# Mutating a nanobody against an Alcaligenaceae recombinase

The target was a recombinase from Alcaligenaceae: MKGRPVTVEQKRFHDQMASLGCIASWKDGFFDPMVSIHHIDGRTKPNAHWLVLPLSAGNHQHGTGAPGRIAVHPHKGQFEARYGKQMDLLRECIQMLLARGVDVPEAELEAAGMKKENPATAVTVLGAIQRYTEVY

The starting binder was a nanobody (VHH): QVQLQESGGGLVQPGGSLRLSCAASGLTSSNNVMSWYRQAPGKERELVATTYGPFGYIQYADSVKGRFTISRDNAKNTVSLQMNSLKPEDTAVYYCNLLLFRPGVISEYWGQGTQVTVSS

Backbone model:
């Protein structure tokens, strides 16, 4: 079994995601920096390396962390009932990266189903304040 | 519609303090980022301080850590930047920035800027 190779841009994204700490732990109200990268939908699809979550051992694999942690493997249903759908967790991670001023690649945003409103800002980029200031 | 109103800039001596404020109107959710950026003449705009509502996340640029404090009043949708121990290199136009997150959509808003000048 083989997965797609990870590009340099994707590896950089994974490092940024890991820097956030475990997203499930944040939902539980605490910071856990010891994470691995979990692939939401395997490693073989075109967007596979964009669809990732930073998870602590106990939230990633059953039996590998503190007792009582809900792990996505094999307990996906329980994990999602507690923490939310994995694609929603991905979007939350992206929002945290954006808050840090991290340049999130367009391919990642697209894979996560996120789009910047007003890239019609192409219309407003040269006059980004334009709609606000020219009207008034 | 979302609007940002900045205040608090001015002229101050080195070592002095100023407090900037930015009020956001039209917000419907706390799932957003409110930030302060600054731009000195001839330089690129840079992030100074940021806060992300859902987790209470706060981050500062290294050059301002320990001197600047960002705070947020979610009831008023207001972010403030307390700037202490000001230096001439802090001279810049300071901009309030908002990233608003809605399902599948990221919207960005900028204030008009407020001048901070640190000079004898």
């Amino acid at each position: 079994m083989k997965g797609r190779p990870v590009t340099v841009e994707q590896k950089r994204f994974h490092d940024q995601m890991a820097s956030l700490g475990c997203i499930a732990s944040w939902k539980d109200g605490f910071f856990d920096p010891m994470v691995s990268i979990h692939h939401i939908d395997g490693r073989t699809k075109p967007n596979a390396h964009w669809l990732v979550l930073p998870l602590s051992a106990g939230n990633h694999q059953h039996g590998t962390g503190a007792p009582g942690r809900i792990a996505v493997h094999p307990h996906k249903g329980q994990f999602e009932a507690r923490y939310g759908k994995q694609m929603d967790l991905l979007r939350e991670c992206i929002q945290m990266l954006l808050a840090r001023g991290v340049d999130v690649p367009e391919a990642e945003l697209e894979a996560a189903g996120m789009k910047k409103e007003n890239p019609a800002t192409a219309v407003t980029v040269l006059g980004a304040i334009q709609r606000y200031t020219e009207v008034y | 519609q979302v609007q940002l109103q900045e205040s608090g800039g001015g002229l101050v001596q080195p070592g002095g303090s100023l407090r900037l404020s930015c009020a956001a109107s039209g917000l419907t959710s706390s799932n957003n980022v409110m930030s302060w950026y600054r731009q000195a003449p001839g330089k690129e705009r840079e992030l100074v301080a940021t806060t992300y509502g859902p987790f209470g996340y706060i981050q500062y640029a290294d050059s301002v850590k320990g001197r600047f404090t960002i705070s947020r009043d979610n009831a008023k949708n207001t972010v403030s930047l307390q700037m202490n121990s000001l230096k001439p290199e802090d001279t810049a136009v300071y901009y309030c920035n908002l990233l608003l997150f809605r399902p599948g959509v990221i919207s960005e808003y900028w204030g008009q800027g407020t001048q901070v000048t640190v000079s004898s």

The site combined a helical surface, including target Ile23, Trp26 and Gln95 to Arg100, with a loop stretch from Met114 to Glu117. The binder's CDR1 and CDR2 faced the helices, while CDR3 reached target Gln95 and Leu98 and paired its backbone with the loop. Residues are numbered sequentially along each chain, not by an antibody scheme.

Every structure and every verdict on binding here was computed, not measured.

1. Y57F/E108K greatly improved the modelled interface. In CDR2, Tyr57 had hydrogen-bonded to target Arg100; in a shifted pose, Phe57 lay against target Trp26 and Met96, plausible partners for a nonpolar ring. CDR3 position 108 made no steady contact before or after its charge reversal. Neither mutation was tested alone, and both were carried forward.

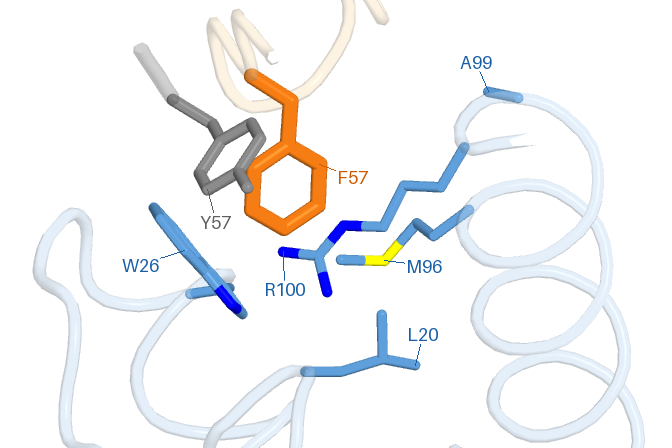
Y57F near target Trp26, Met96 and Arg100, with the old side chain gray, the new one orange and target residues blue. Here and below, any dashes link polar atoms that lie close in one sampled model; only those that persist from model to model count as bonds in the text.

2. Y52A/F57Y gave a poorer predicted binder than the best design so far. Tyr52 in CDR2 had hydrogen-bonded to target Gln95 and covered Met96 and Ala99, whereas alanine made no lasting contact. The pose shifted, and Tyr57 recovered its hydrogen bond to target Arg100. Losing the large ring at 52 was the likelier cost.

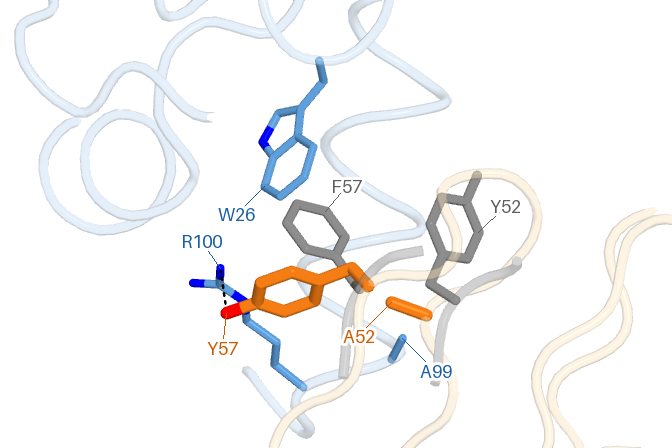
Y52A/F57Y near target Trp26, Ala99 and Arg100, with the old binder overlaid on the new pose.

3. With F57V/G104E, the modelled interface deteriorated sharply. The pose moved, and Val57 only grazed target Met96, where phenylalanine had engaged both it and Trp26. Glu104 in CDR3 kept glycine's backbone hydrogen bond to target Lys115. Valine was probably too short for this surface, though the added charge at 104 may also have hurt.

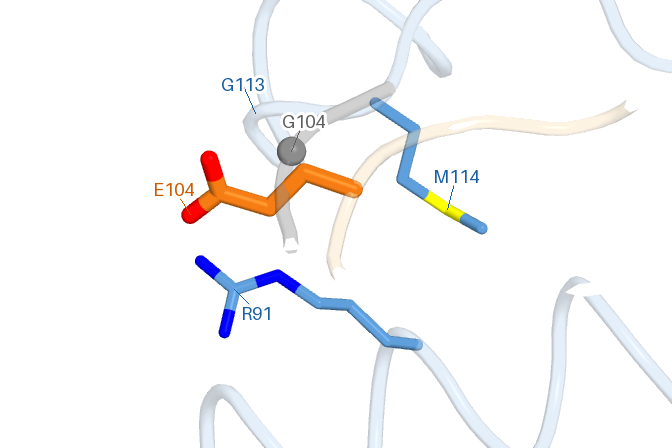
G104E beside target Arg91, Gly113 and Met114.

4. The F101V/G104N candidate was a much poorer predicted binder. In CDR3, Phe101 had rested on target Gln95 and Leu98, and Gly104 had bonded to the backbone of target Lys115. The candidate could not be placed reliably, so its contacts are unknown. Removing the ring or losing glycine's backbone freedom could have been responsible.

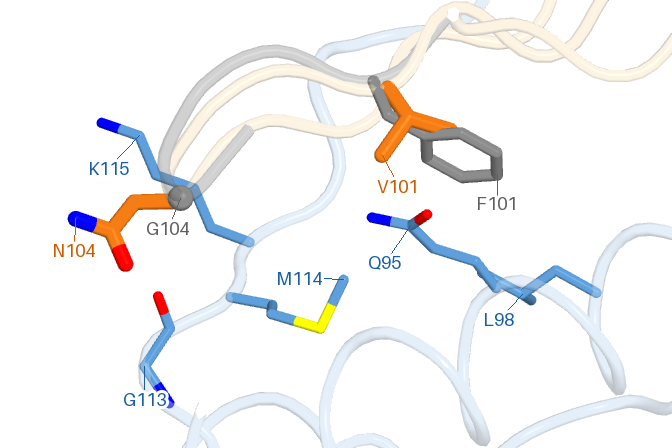
F101V/G104N overlaid on the earlier pose, near target Gln95, Leu98 and Lys115.

5. N31F alone made the modelled interface far worse. Asn31 in CDR1 had hydrogen-bonded to target Gln95, and no dependable pose emerged with phenylalanine. Its ring cannot make that bond and needs more room, which suggests that a small polar side chain suits this position.

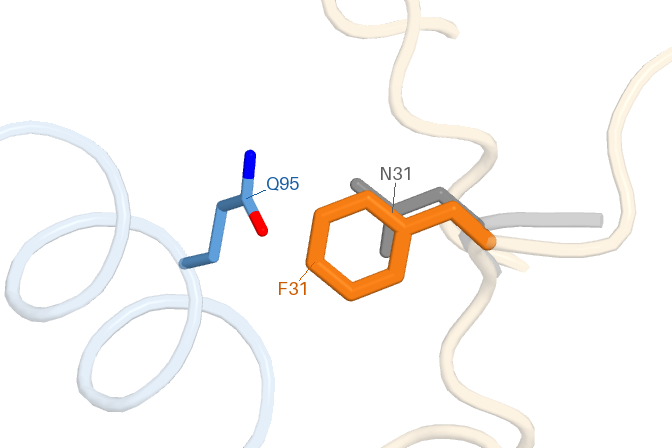
N31F overlaid on the earlier pose, beside target Gln95.

6. Y52N/F101N caused a large deterioration in the modelled interface. The binder's Tyr52 and Phe101 had both contacted target Gln95, and between them covered Met96, Leu98 and Ala99. With asparagines, the binding mode was uncertain. These short amides can form hydrogen bonds, but probably could not replace broad rings against a largely nonpolar surface.

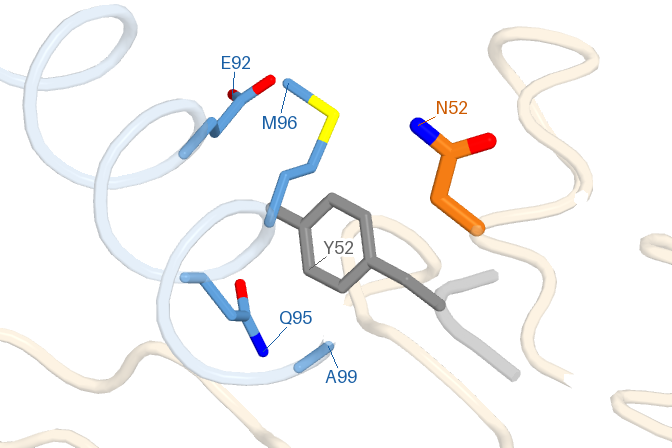
Y52N among target Glu92, Gln95, Met96 and Ala99.

7. F55G/S107A yielded a far poorer predicted binder, with no trustworthy pose. Phe55 in CDR2 had nestled among target Ile23, Trp26, Lys27 and Met96, while Ser107 in CDR3 had hydrogen-bonded to target Glu117. The candidate gave up a hydrophobic ring and a polar hydroxyl at once, so their costs could not be separated here.

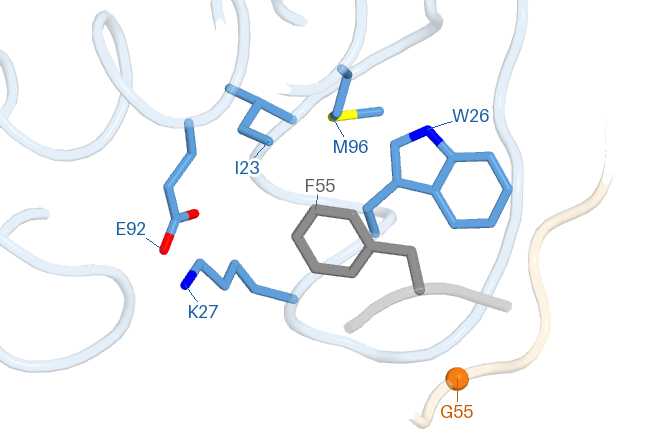
F55G overlaid on the earlier pose, near target Ile23, Trp26, Lys27 and Met96.

8. With G56S/F57Y, the modelled interface improved. In a shifted pose, Tyr57 kept the ring's contacts with target Trp26 and Met96 and added packing and a hydrogen bond to Arg100, which binder Gln59 largely released. Ser56 brushed target Trp26, where glycine had made no steady contact. Tyrosine apparently served both nonpolar and polar neighbours, though serine may have helped by shaping CDR2. Both mutations entered the best design so far.

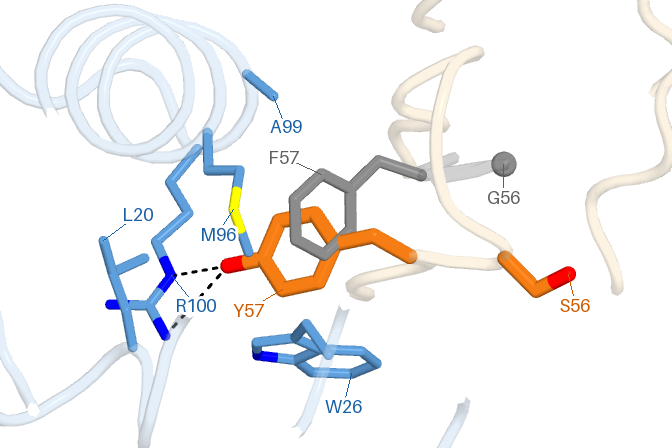
G56S/F57Y near target Trp26, Met96 and Arg100.

9. Predicted binding was much poorer after G104S/S107N. Both original CDR3 residues had held the target loop, Gly104 through a backbone bond to Lys115 and Ser107 through a hydrogen bond to Glu117. No reliable complex was obtained. The larger side chains may have disturbed the close fit along that loop, despite being polar.

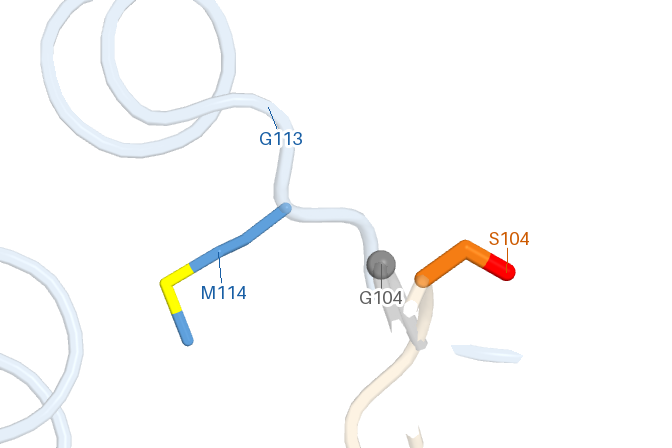
G104S overlaid on the earlier pose, beside target Gly113 and Met114.

10. F55G on its own made the modelled interface deteriorate severely. Glycine left no side chain to meet target Ile23, Trp26, Lys27 and Met96, and the binder's placement became uncertain. This isolated one mutation from candidate 7 and pointed to Phe55 as a hydrophobic anchor, although extra loop flexibility may have added to the loss.

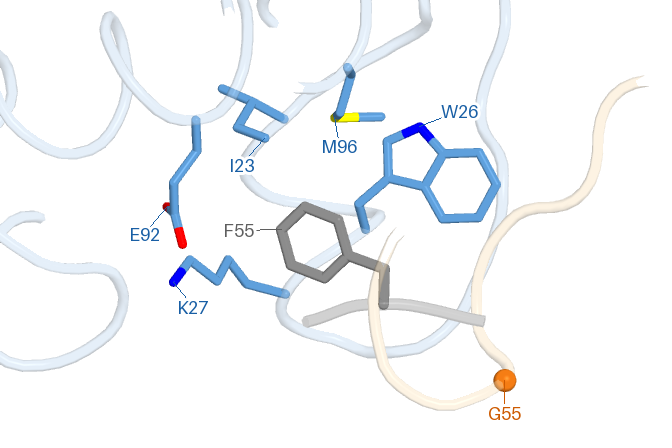
F55G superposed on the earlier pose, with target Ile23, Trp26, Glu92 and Met96.

11. R102P/I106V produced a much poorer predicted binder that could not be positioned with confidence. In CDR3, Arg102 had formed a salt bridge with target Glu117, while Ile106 had touched target Met114 and paired with the backbone of Lys115 and Glu117. Proline removes the charge and restricts the loop, and valine shortens the hydrophobic reach; either could have mattered.

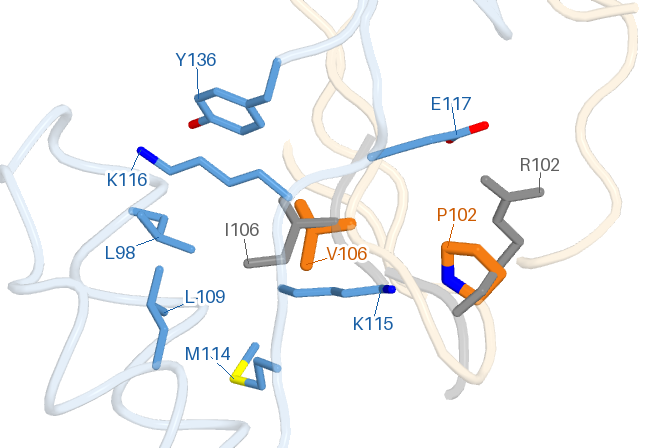
R102P/I106V overlaid on the earlier pose, near target Met114, Lys115 and Glu117.

12. The modelled interface deteriorated greatly with F101Y/Y109Q. Binder Phe101 had lain against target Gln95 and Leu98, and Tyr109, at the end of CDR3, against target Leu126. There was no credible new pose to inspect. The added hydroxyl at 101 may have been hard to accommodate, but that mutation was not tested separately.

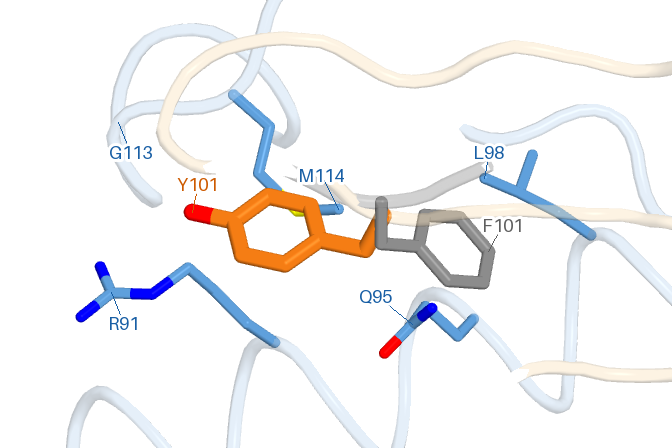
F101Y among target Arg91, Gln95, Leu98 and Met114.

13. Y57M/I106M left a far poorer predicted binder, without a settled pose. Binder Tyr57 had spanned target Trp26, Met96 and Arg100, and Ile106 had sat against target Met114. Methionine is hydrophobic but flexible, with neither tyrosine's ring and hydroxyl nor isoleucine's branching. Shape therefore seemed to matter at one or both positions.

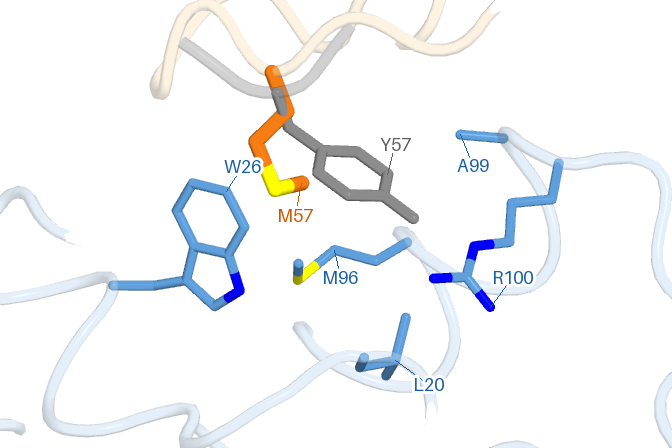
Y57M overlaid on the earlier pose, near target Trp26, Met96 and Arg100.

14. After Q59W/Y109A, predicted binding was essentially unchanged. Trp59 in CDR2 leaned on target Arg100, which glutamine had only skimmed, while Ala109 gave up tyrosine's contact with target Leu126. Binder Tyr57 also lost its hydrogen bond to target Arg100, and Phe55 its contact with target Trp26. Gains and losses may have cancelled, and neither mutation was kept.

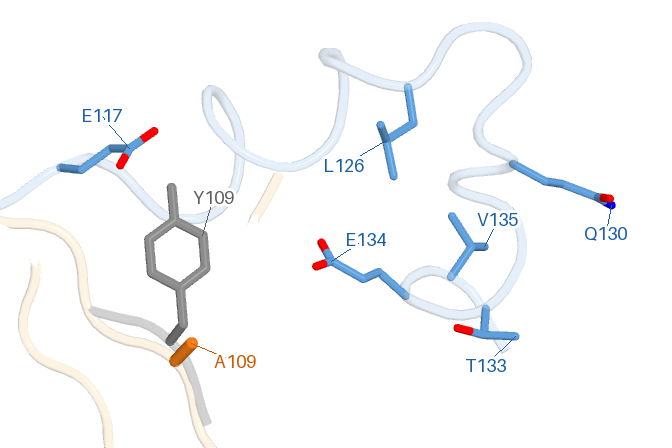
Y109A near target Glu117, Leu126 and Gln130.

15. V33A made a better predicted binder and was kept. This CDR1 position contacted target Ala99 with either side chain, so its own contacts did not explain the gain. Elsewhere, binder Asn31 regained a hydrogen bond to target Gln95, Phe55 reached target Glu92, and Ile106 met target Leu98 again. The smaller residue may have let the surrounding loops settle more closely.

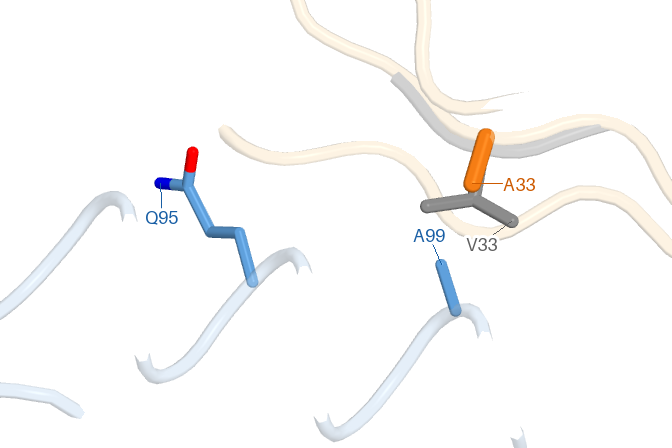
V33A beside target Gln95 and Ala99.

The best design overall carried V33A/G56S/E108K, with position 57 back at its original tyrosine. It was a far better predicted binder than the start, and its interface was modelled with confidence. In this complex, binder Lys108 lay against target Glu134 and Tyr136, and framework Leu47 against target Arg100.

Its sequence was: QVQLQESGGGLVQPGGSLRLSCAASGLTSSNNAMSWYRQAPGKERELVATTYGPFSYIQYADSVKGRFTISRDNAKNTVSLQMNSLKPEDTAVYYCNLLLFRPGVISKYWGQGTQVTVSS

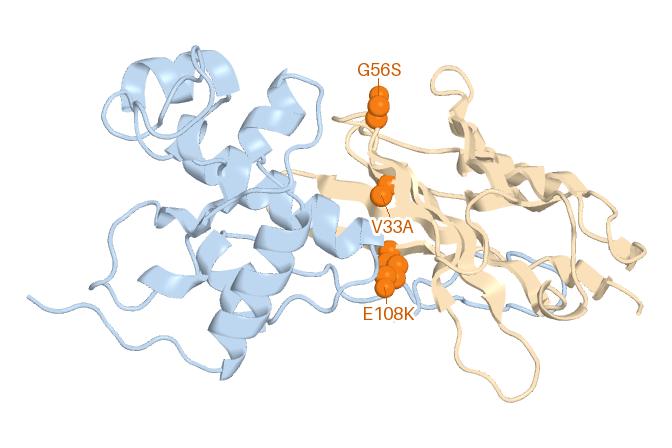
The whole final complex, with the target pale blue, the binder pale orange and the V33A/G56S/E108K side chains as orange spheres.

On this target's helices, the predictions favored a set of binder aromatics: Phe55 against target Ile23, Trp26 and Met96, Tyr52 hydrogen-bonded to Gln95, and Phe101 over Gln95 and Leu98. The evidence was clearest for Phe55, which was mutated alone. Position 57 did well with either phenylalanine or tyrosine, and best as tyrosine beside Ser56, with a hydrogen bond to target Arg100. In CDR1, smaller residues were favored: polar Asn31 for target Gln95 and compact Ala33 opposite target Ala99.

Along the target loop, the predictions favored keeping binder Gly104 and branched Ile106 for backbone pairing, with positive Arg102 and small, polar Ser107 facing target Glu117. Binder Lys108 may suit the nearby target Glu134. These CDR3 preferences are less certain because they came from paired mutations. The predictions argued against stripping the rings from binder positions 52, 55, 57 and 101, putting a bulky nonpolar residue at 31, or adding a side chain at 104.